Substitutions in a minibinder against arsenate reductase

The target was arsenate reductase (glutaredoxin) from Pseudomonadota.

Target sequence: MDTESALSALNALSQSTRLEIFRLLVGHEPDGLPAGDVARHLDVPQNTISAHLATLTRAGLLTSQRHSRLIVYRARLPRLRDLMLFLVRDCCAGSPELCAPLVANLSSCCPSRESCP

Starting binder: SAAERDELFIRMIEIALPIAESIVEFIKENYRRTGGPRFAAIAREFSELLAPLEAIHRVLLRRRARRRQ

Co-folded model of the target and the binder:
């Protein structure tokens, strides 16, 4: 994950309804939900939910799959994991003093000495 | 600027950290029910990242406070 992808994902999550949608879908793994069920859970009009689902999907935070007449959405957990890894690793690169006490407990932040200043 | 970069990371962590905590809690609840090995690796990765992110968040907030003094 690079900075552009991380910003895209965060921009998609920086709206309260979209954040609520993402959390809801995480809680419904592995099955996911169709747009109508998301709208009912959040008490938000379905056309508004559908637009937010499209935005989250374009940012790579959701997947969608057709099941009969319905499109079912699921949270893409590996995308969020990659975002968290980006935050830890990029912070380390920009602030070595910040990473020094964390390195002993984190193999994922500094997988090699070359990537950790 | 370094201050602008700090504010960006504070914002990003504040969005990401509650979601990551929700995922860890969800996996704990569903691990007993489903016994899902596919979540085990992701759960471990999220669990390993929570403490570092919380520590980074605290240091960035301290740096912000020092800049405002």
């Amino acid at each position: 994950m690079d900075t552009e992808s991380a910003l895209s994902a965060l921009n998609a999550l920086s709206q309260s309804t979209r954040l609520e949608i993402f959390r809801l879908l995480v809680g419904h793994e592995p099955d996911g939900l169709p747009a109508g069920d998301v709208a009912r859970h959040l008490d938000v009009p379905q056309n508004t939910i559908s637009a937010h689902l499209a935005t989250l999907t374009r940012a790579g935070l959701l997947t969608s799959q057709r099941h009969s007449r319905l499109i079912v959405y699921r949270a893409r957990l590996p995308r969020l994991r990659d975002l968290m890894l980006f935050l830890v690793r990029d912070c380390c690169a920009g602030s070595p003093e910040l990473c020094a006490p964390l390195v002993a407990n984190l193999s994922s932040c500094c997988p090699s000495r070359e990537s950790c200043p | 600027s370094a201050a602008e970069r700090d504010e960006l990371f504070i914002r990003m962590i504040e969005i990401a950290l509650p979601i990551a905590e929700s995922i860890v809690e969800f996996i704990k609840e569903n691990y007993r029910r489903t016994g899902g090995p596919r979540f085990a690796a992701i759960a471990r990765e999220f669990s390993e990242l929570l403490a570092p992110l919380e520590a980074i968040h605290r240091v960035l907030l301290r740096r912000r406070a020092r800049r405002r003094q």

All structures and effects on binding described here were computed, and none was measured in an experiment.

1. Within the binder, the L53H substitution sharply decreased predicted affinity relative to the starting design. L53, on helix 2, had rested against the target's M84, L87 and V88. The variant could not be placed reliably on the target, so the contacts of H53 were unknown, but a polar ring was probably a poor match for three hydrophobic neighbours. Leucine was kept.

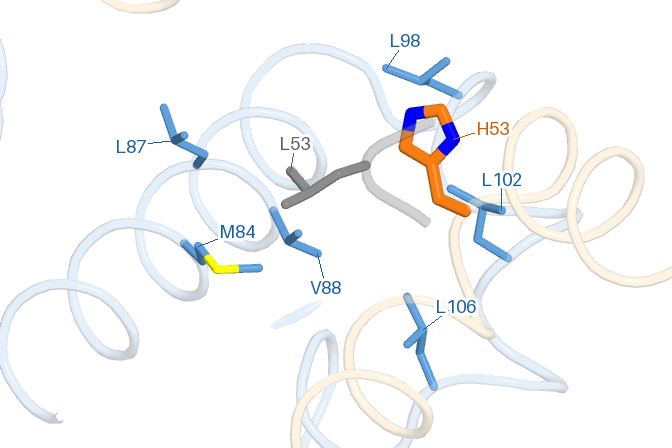
L53H laid onto the earlier design's pose near target M84, L87 and V88, with the old side chain gray, the new one orange and target residues blue. These views use one predicted model apiece and draw its polar contacts as dashes; the text counts only contacts that most of the models share.

2. With L8M, the binder was predicted to grip the target about as well as before. L8, on helix 1, had leaned on target L7, whereas methionine only grazed target T3. The contact between L8 and the target therefore seemed to contribute little, and the starting design remained the best so far.

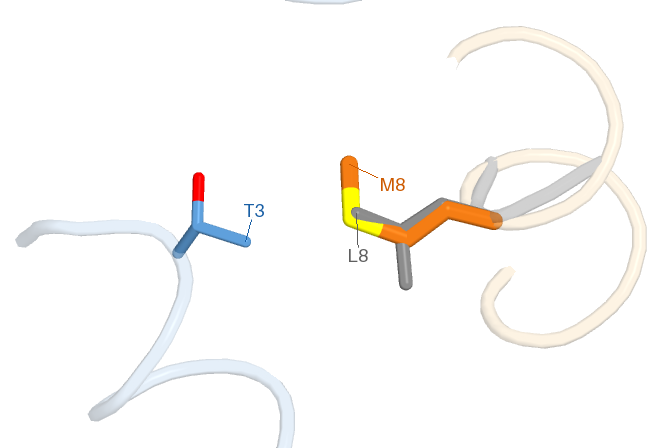
L8M beside target T3, with the old binder laid onto the new pose.

3. The predicted effect of L53D on binding, judged against the best design so far, was a large reduction. No trustworthy arrangement of the complex emerged. Putting aspartate against target M84, L87 and V88 would strip water from a charge without offering it a partner. Together with L53H, this suggested that the position needed a hydrophobic side chain, and L53 stayed.

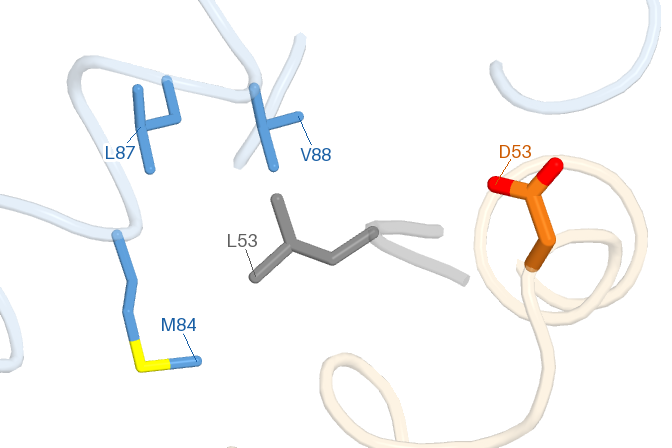
L53D laid onto the earlier design's pose, with target M84, L87 and V88.

4. For the variant carrying I15R, the computed verdict was stronger binding. On helix 1, isoleucine had touched target L10. Arginine kept that contact, also lay against target N11, and formed hydrogen bonds to N11 and S14. Its long aliphatic stem and polar tip plausibly suited a place where hydrophobic and polar surface met. Elsewhere, binder F39 gained contact with target V26, while binder R5 lost its salt bridge to target D90 and binder I19 parted from target L19, so the gain could not be assigned to the hydrogen bonds alone. I15R was carried forward.

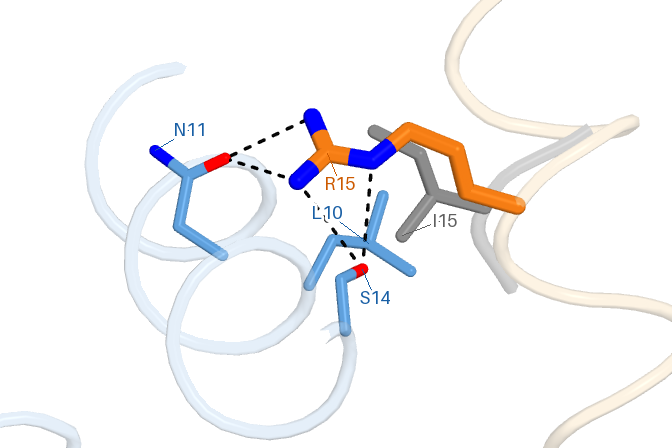
I15R with target L10, N11 and S14, the old binder laid onto the new pose.

5. Think of M12F as a major downgrade to predicted binding. On helix 1, methionine had fitted among target L7, L10 and L87. Phenylalanine reached all three and added target F86, though binder R15 no longer rested against target N11. The rigid ring probably fitted this space less well than a flexible chain, a reminder that touching more residues need not mean a better fit. M12 was retained.

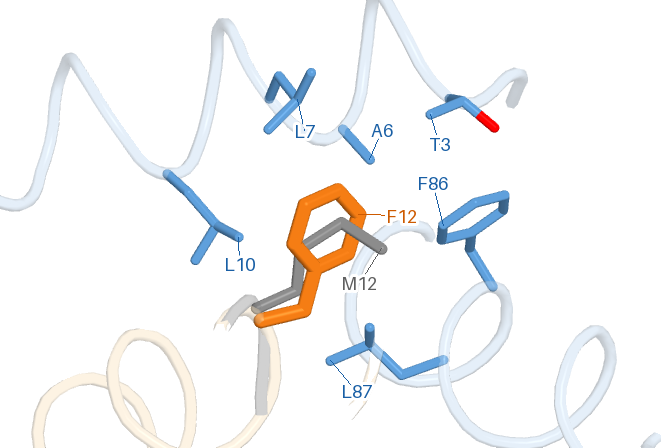
M12F among target L7, L10, F86 and L87.

6. I'd call R33I neutral for modelled binding. R33, on helix 1, had only skimmed target G27, H28 and E29, and isoleucine made no lasting contact. Contacts appeared elsewhere, including a salt bridge from binder R63 to target E97, but brought no clear benefit. The substitution was not kept.

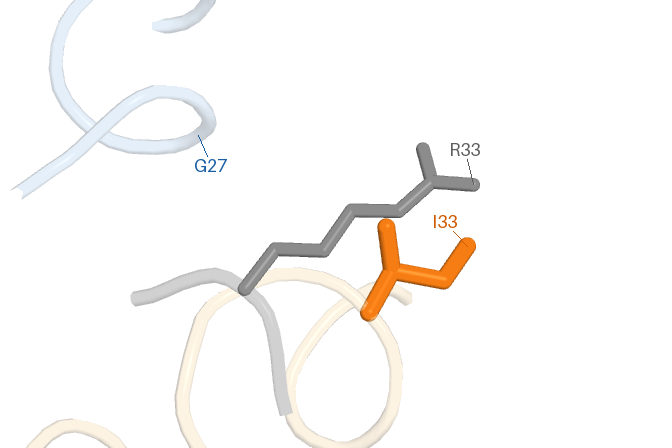
R33I near target G27.

7. The I56K substitution increased the binder's predicted affinity. On helix 2, isoleucine had contacted target V88, C91, C99 and L102. Lysine stayed against C91 and donated a hydrogen bond to the backbone of target L87. Binder I13, I23 and P52 gained contacts with target L87, L19 and V88, respectively, while binder L53 left target M84 and binder R63 lost its hydrogen bond to target S95. An amine able to reach a backbone carbonyl may have helped seat the helices differently. I56K joined I15R in the best design so far.

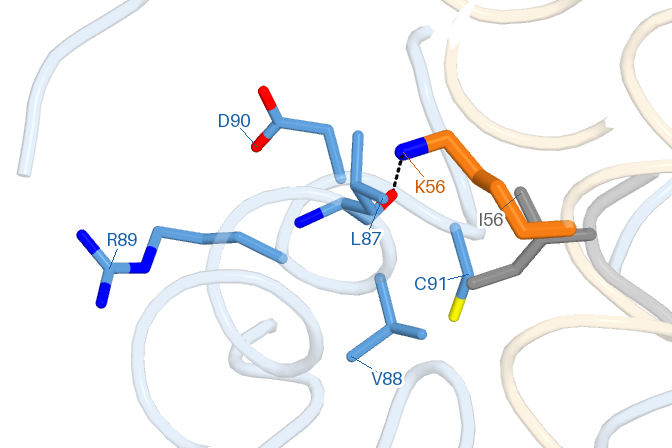
I56K with target L87, V88 and C91, the old binder laid onto the new pose.

8. With I13H, the binder was expected to grip the target worse. I13, on helix 1, had lain against target L87. Histidine preserved that contact and added a hydrogen bond to the same residue's backbone, while binder M12 picked up target A6 and F86. These contacts did not explain the decline, although the cost of partly burying a polar ring was one possibility. I13 stayed.

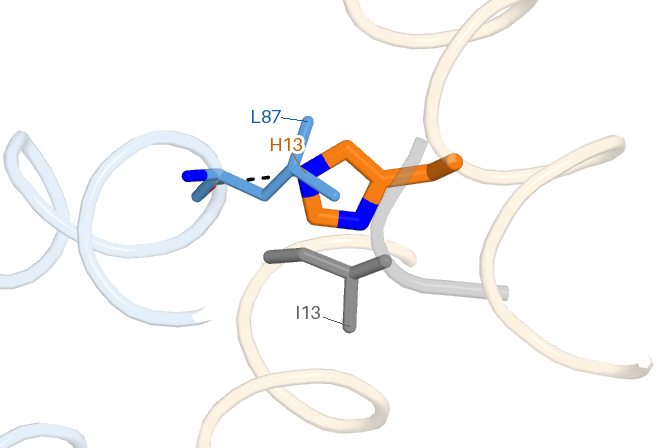
I13H beside target L87.

9. Judged against the best design so far, the effect of A55P was a steep drop in computed binding. A55, on helix 2, had touched target L102, and the proline variant had no dependable placement on the target. Proline lacks the backbone NH needed for helical hydrogen bonding, so a second one about a turn from binder P52 may have distorted the helix. Alanine was kept.

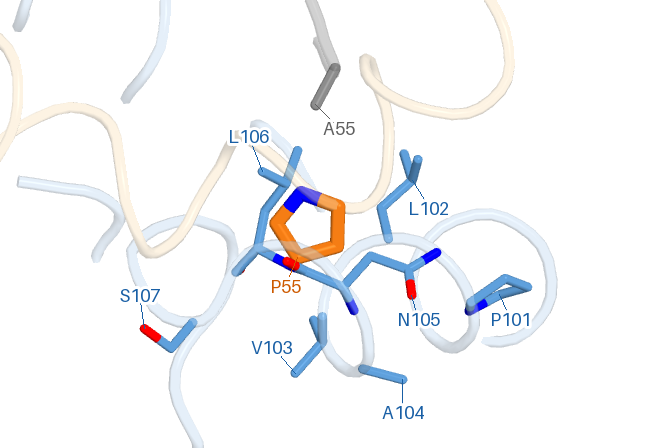
A55P laid onto the earlier design's pose, near target L102, N105 and L106.

10. For the E48R variant, the predicted verdict was neutral. E48, on helix 2, had made no persistent contact with the target. Arginine reached target L102, and binder V59 met target P117. Since reversing the charge mattered so little, position 48 probably lay at the edge of the interface. The substitution was not carried forward.

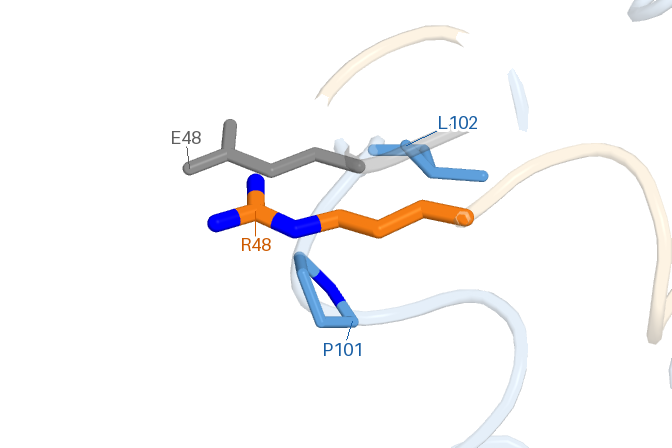
E48R with target P101 and L102.

11. Think of R38H as a neutral substitution for modelled binding. On helix 2, arginine had rested on E29 in a target loop, and the shorter histidine scarcely reached it. That contact appeared dispensable despite the opposite charges of the original pair, and the best design so far was unchanged.

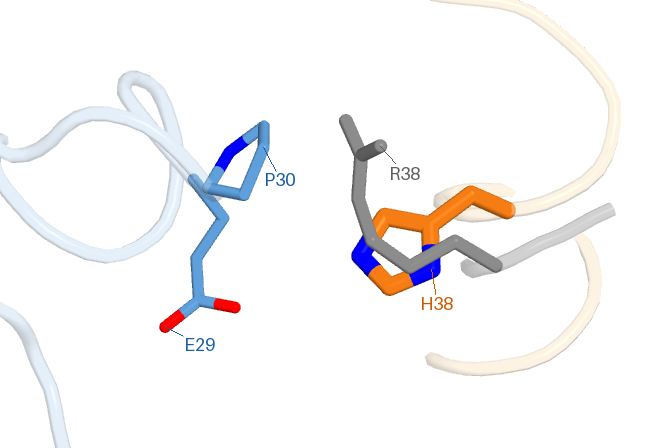
R38H near target E29 and P30.

12. I'd call A55K a draw for predicted binding. Alanine's contact with target L102 gave way to glancing contacts between lysine and target N105 and S108. Tolerance of a long, charged but helix-friendly residue supported the idea that proline's problem here had been backbone geometry. A55 remained.

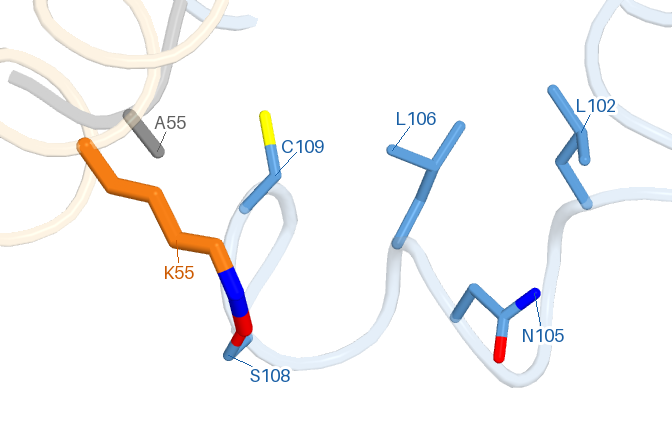
A55K with target L102, N105 and S108.

13. Within the binder, P52M raised the computed affinity for the target. Proline, on helix 2, had contacted target V88, and methionine spanned both V88 and L106. Binder R5 regained its salt bridge to target D90, and binder L49 met target R81, while binder I27, F39 and E45 lost packing against target V26, G27 and R81, respectively. Better coverage of hydrophobic surface and a more regular helix were both plausible causes, and this variant could not separate them. The best design so far became I15R+P52M+I56K.

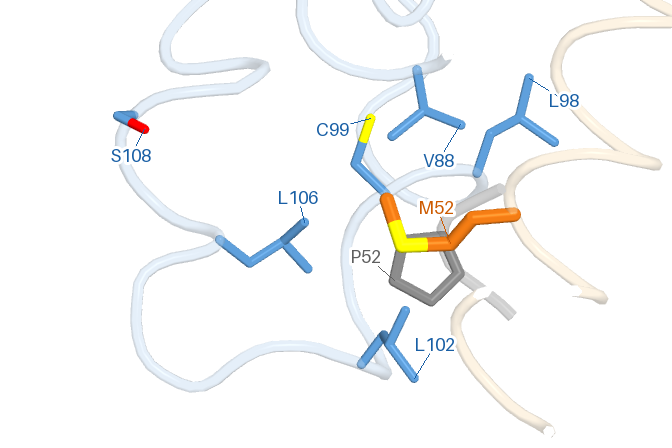
P52M with target V88, L102 and L106, the old binder laid onto the new pose.

14. With R15V, the binder's modelled grip was about the same. Arginine's hydrogen bonds to target N11 and S14 were exchanged for a hydrophobic contact between valine and target L10. Those bonds thus seemed inessential, at least in this background. Isoleucine had also touched L10, so the contacts left unexplained why valine matched arginine when isoleucine had not. R15 was kept.

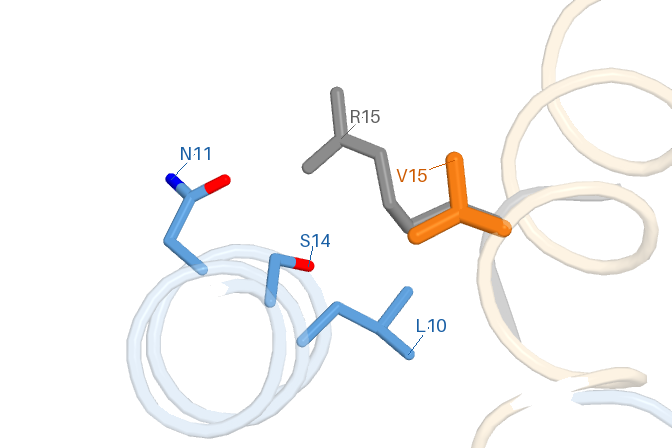
R15V with target L10, N11 and S14.

15. The expected effect of F9Y on binding, relative to the best design so far, was neutral. Either ring at this helix 1 position lay against target F86 and L87, and in the variant binder M12 also reached F86. The added hydroxyl formed no hydrogen bond to the target and apparently neither helped nor hindered. F9 stayed.

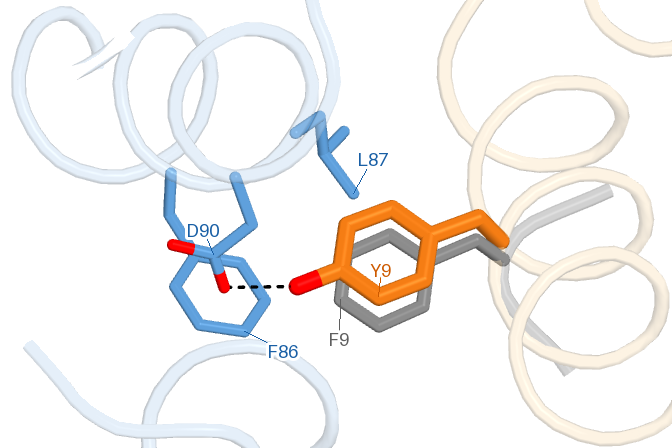
F9Y beside target F86, L87 and D90.

16. For the variant with E48V, the computed verdict was no appreciable change in binding. Where glutamate had lacked a stable partner, valine touched target L106, and binder A51 gained contact with target L102. As with E48R, extra contact at this apparently peripheral site earned little, and E48 was retained.

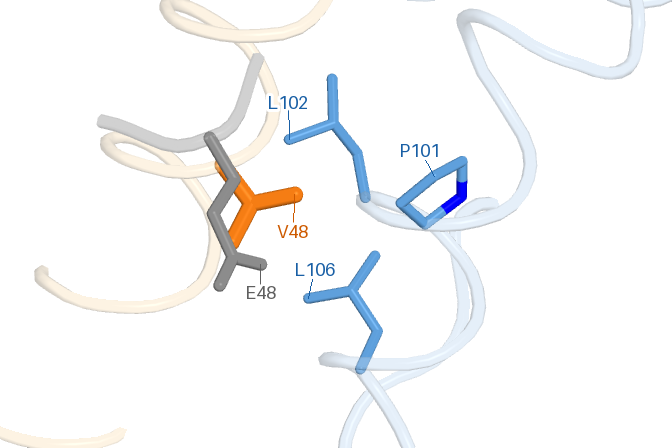
E48V with target P101, L102 and L106.

The best design overall was I15R+P52M+I56K. It was predicted to bind far better than the starting design, and its interface was modelled with confidence.

Final binder: SAAERDELFIRMIERALPIAESIVEFIKENYRRTGGPRFAAIAREFSELLAMLEAKHRVLLRRRARRRQ

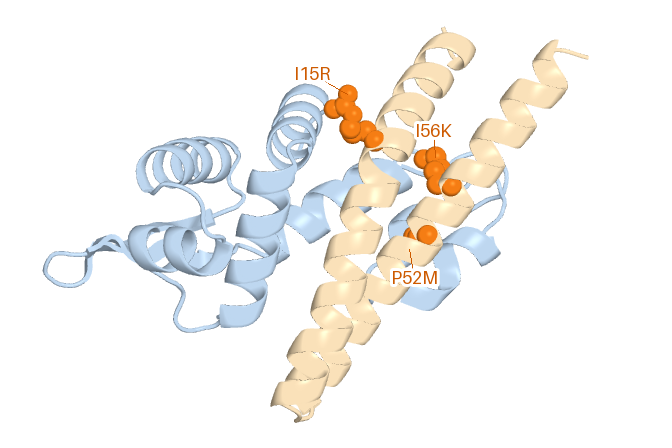
The whole final complex, with the target pale blue, the binder pale orange and the side chains of I15R+P52M+I56K as orange spheres.

Overall, the predictions favored two helices presenting hydrophobic side chains to a largely hydrophobic, helical target surface. On helix 1, binder F9, M12 and I13 gathered around target L87, while binder I19 met target L13 and binder I23 met target L19, F22 and L80. On helix 2, binder F46, L49, M52 and L53 covered the target's hydrophobic residues from L77 to V88, with M52 extending to L106. Among the residues compared, the predictions preferred methionine at binder positions 12 and 52, isoleucine at 13 and leucine at 53, and accepted either phenylalanine or tyrosine at 9.

Polar contacts complemented this core. Binder position 56 favored lysine, which reached the backbone of target L87, and position 15 accepted arginine or, in the later background, valine. Salt bridges joined binder R5 to target D90 and binder E45 to target R81, though neither binder residue was varied. The substitutions tried at binder positions 8, 33, 38 and 48 made little difference. What the predictions advised against in the binder was a polar or charged residue at 53, histidine at 13, a bulky ring at 12, and proline at 52 or 55.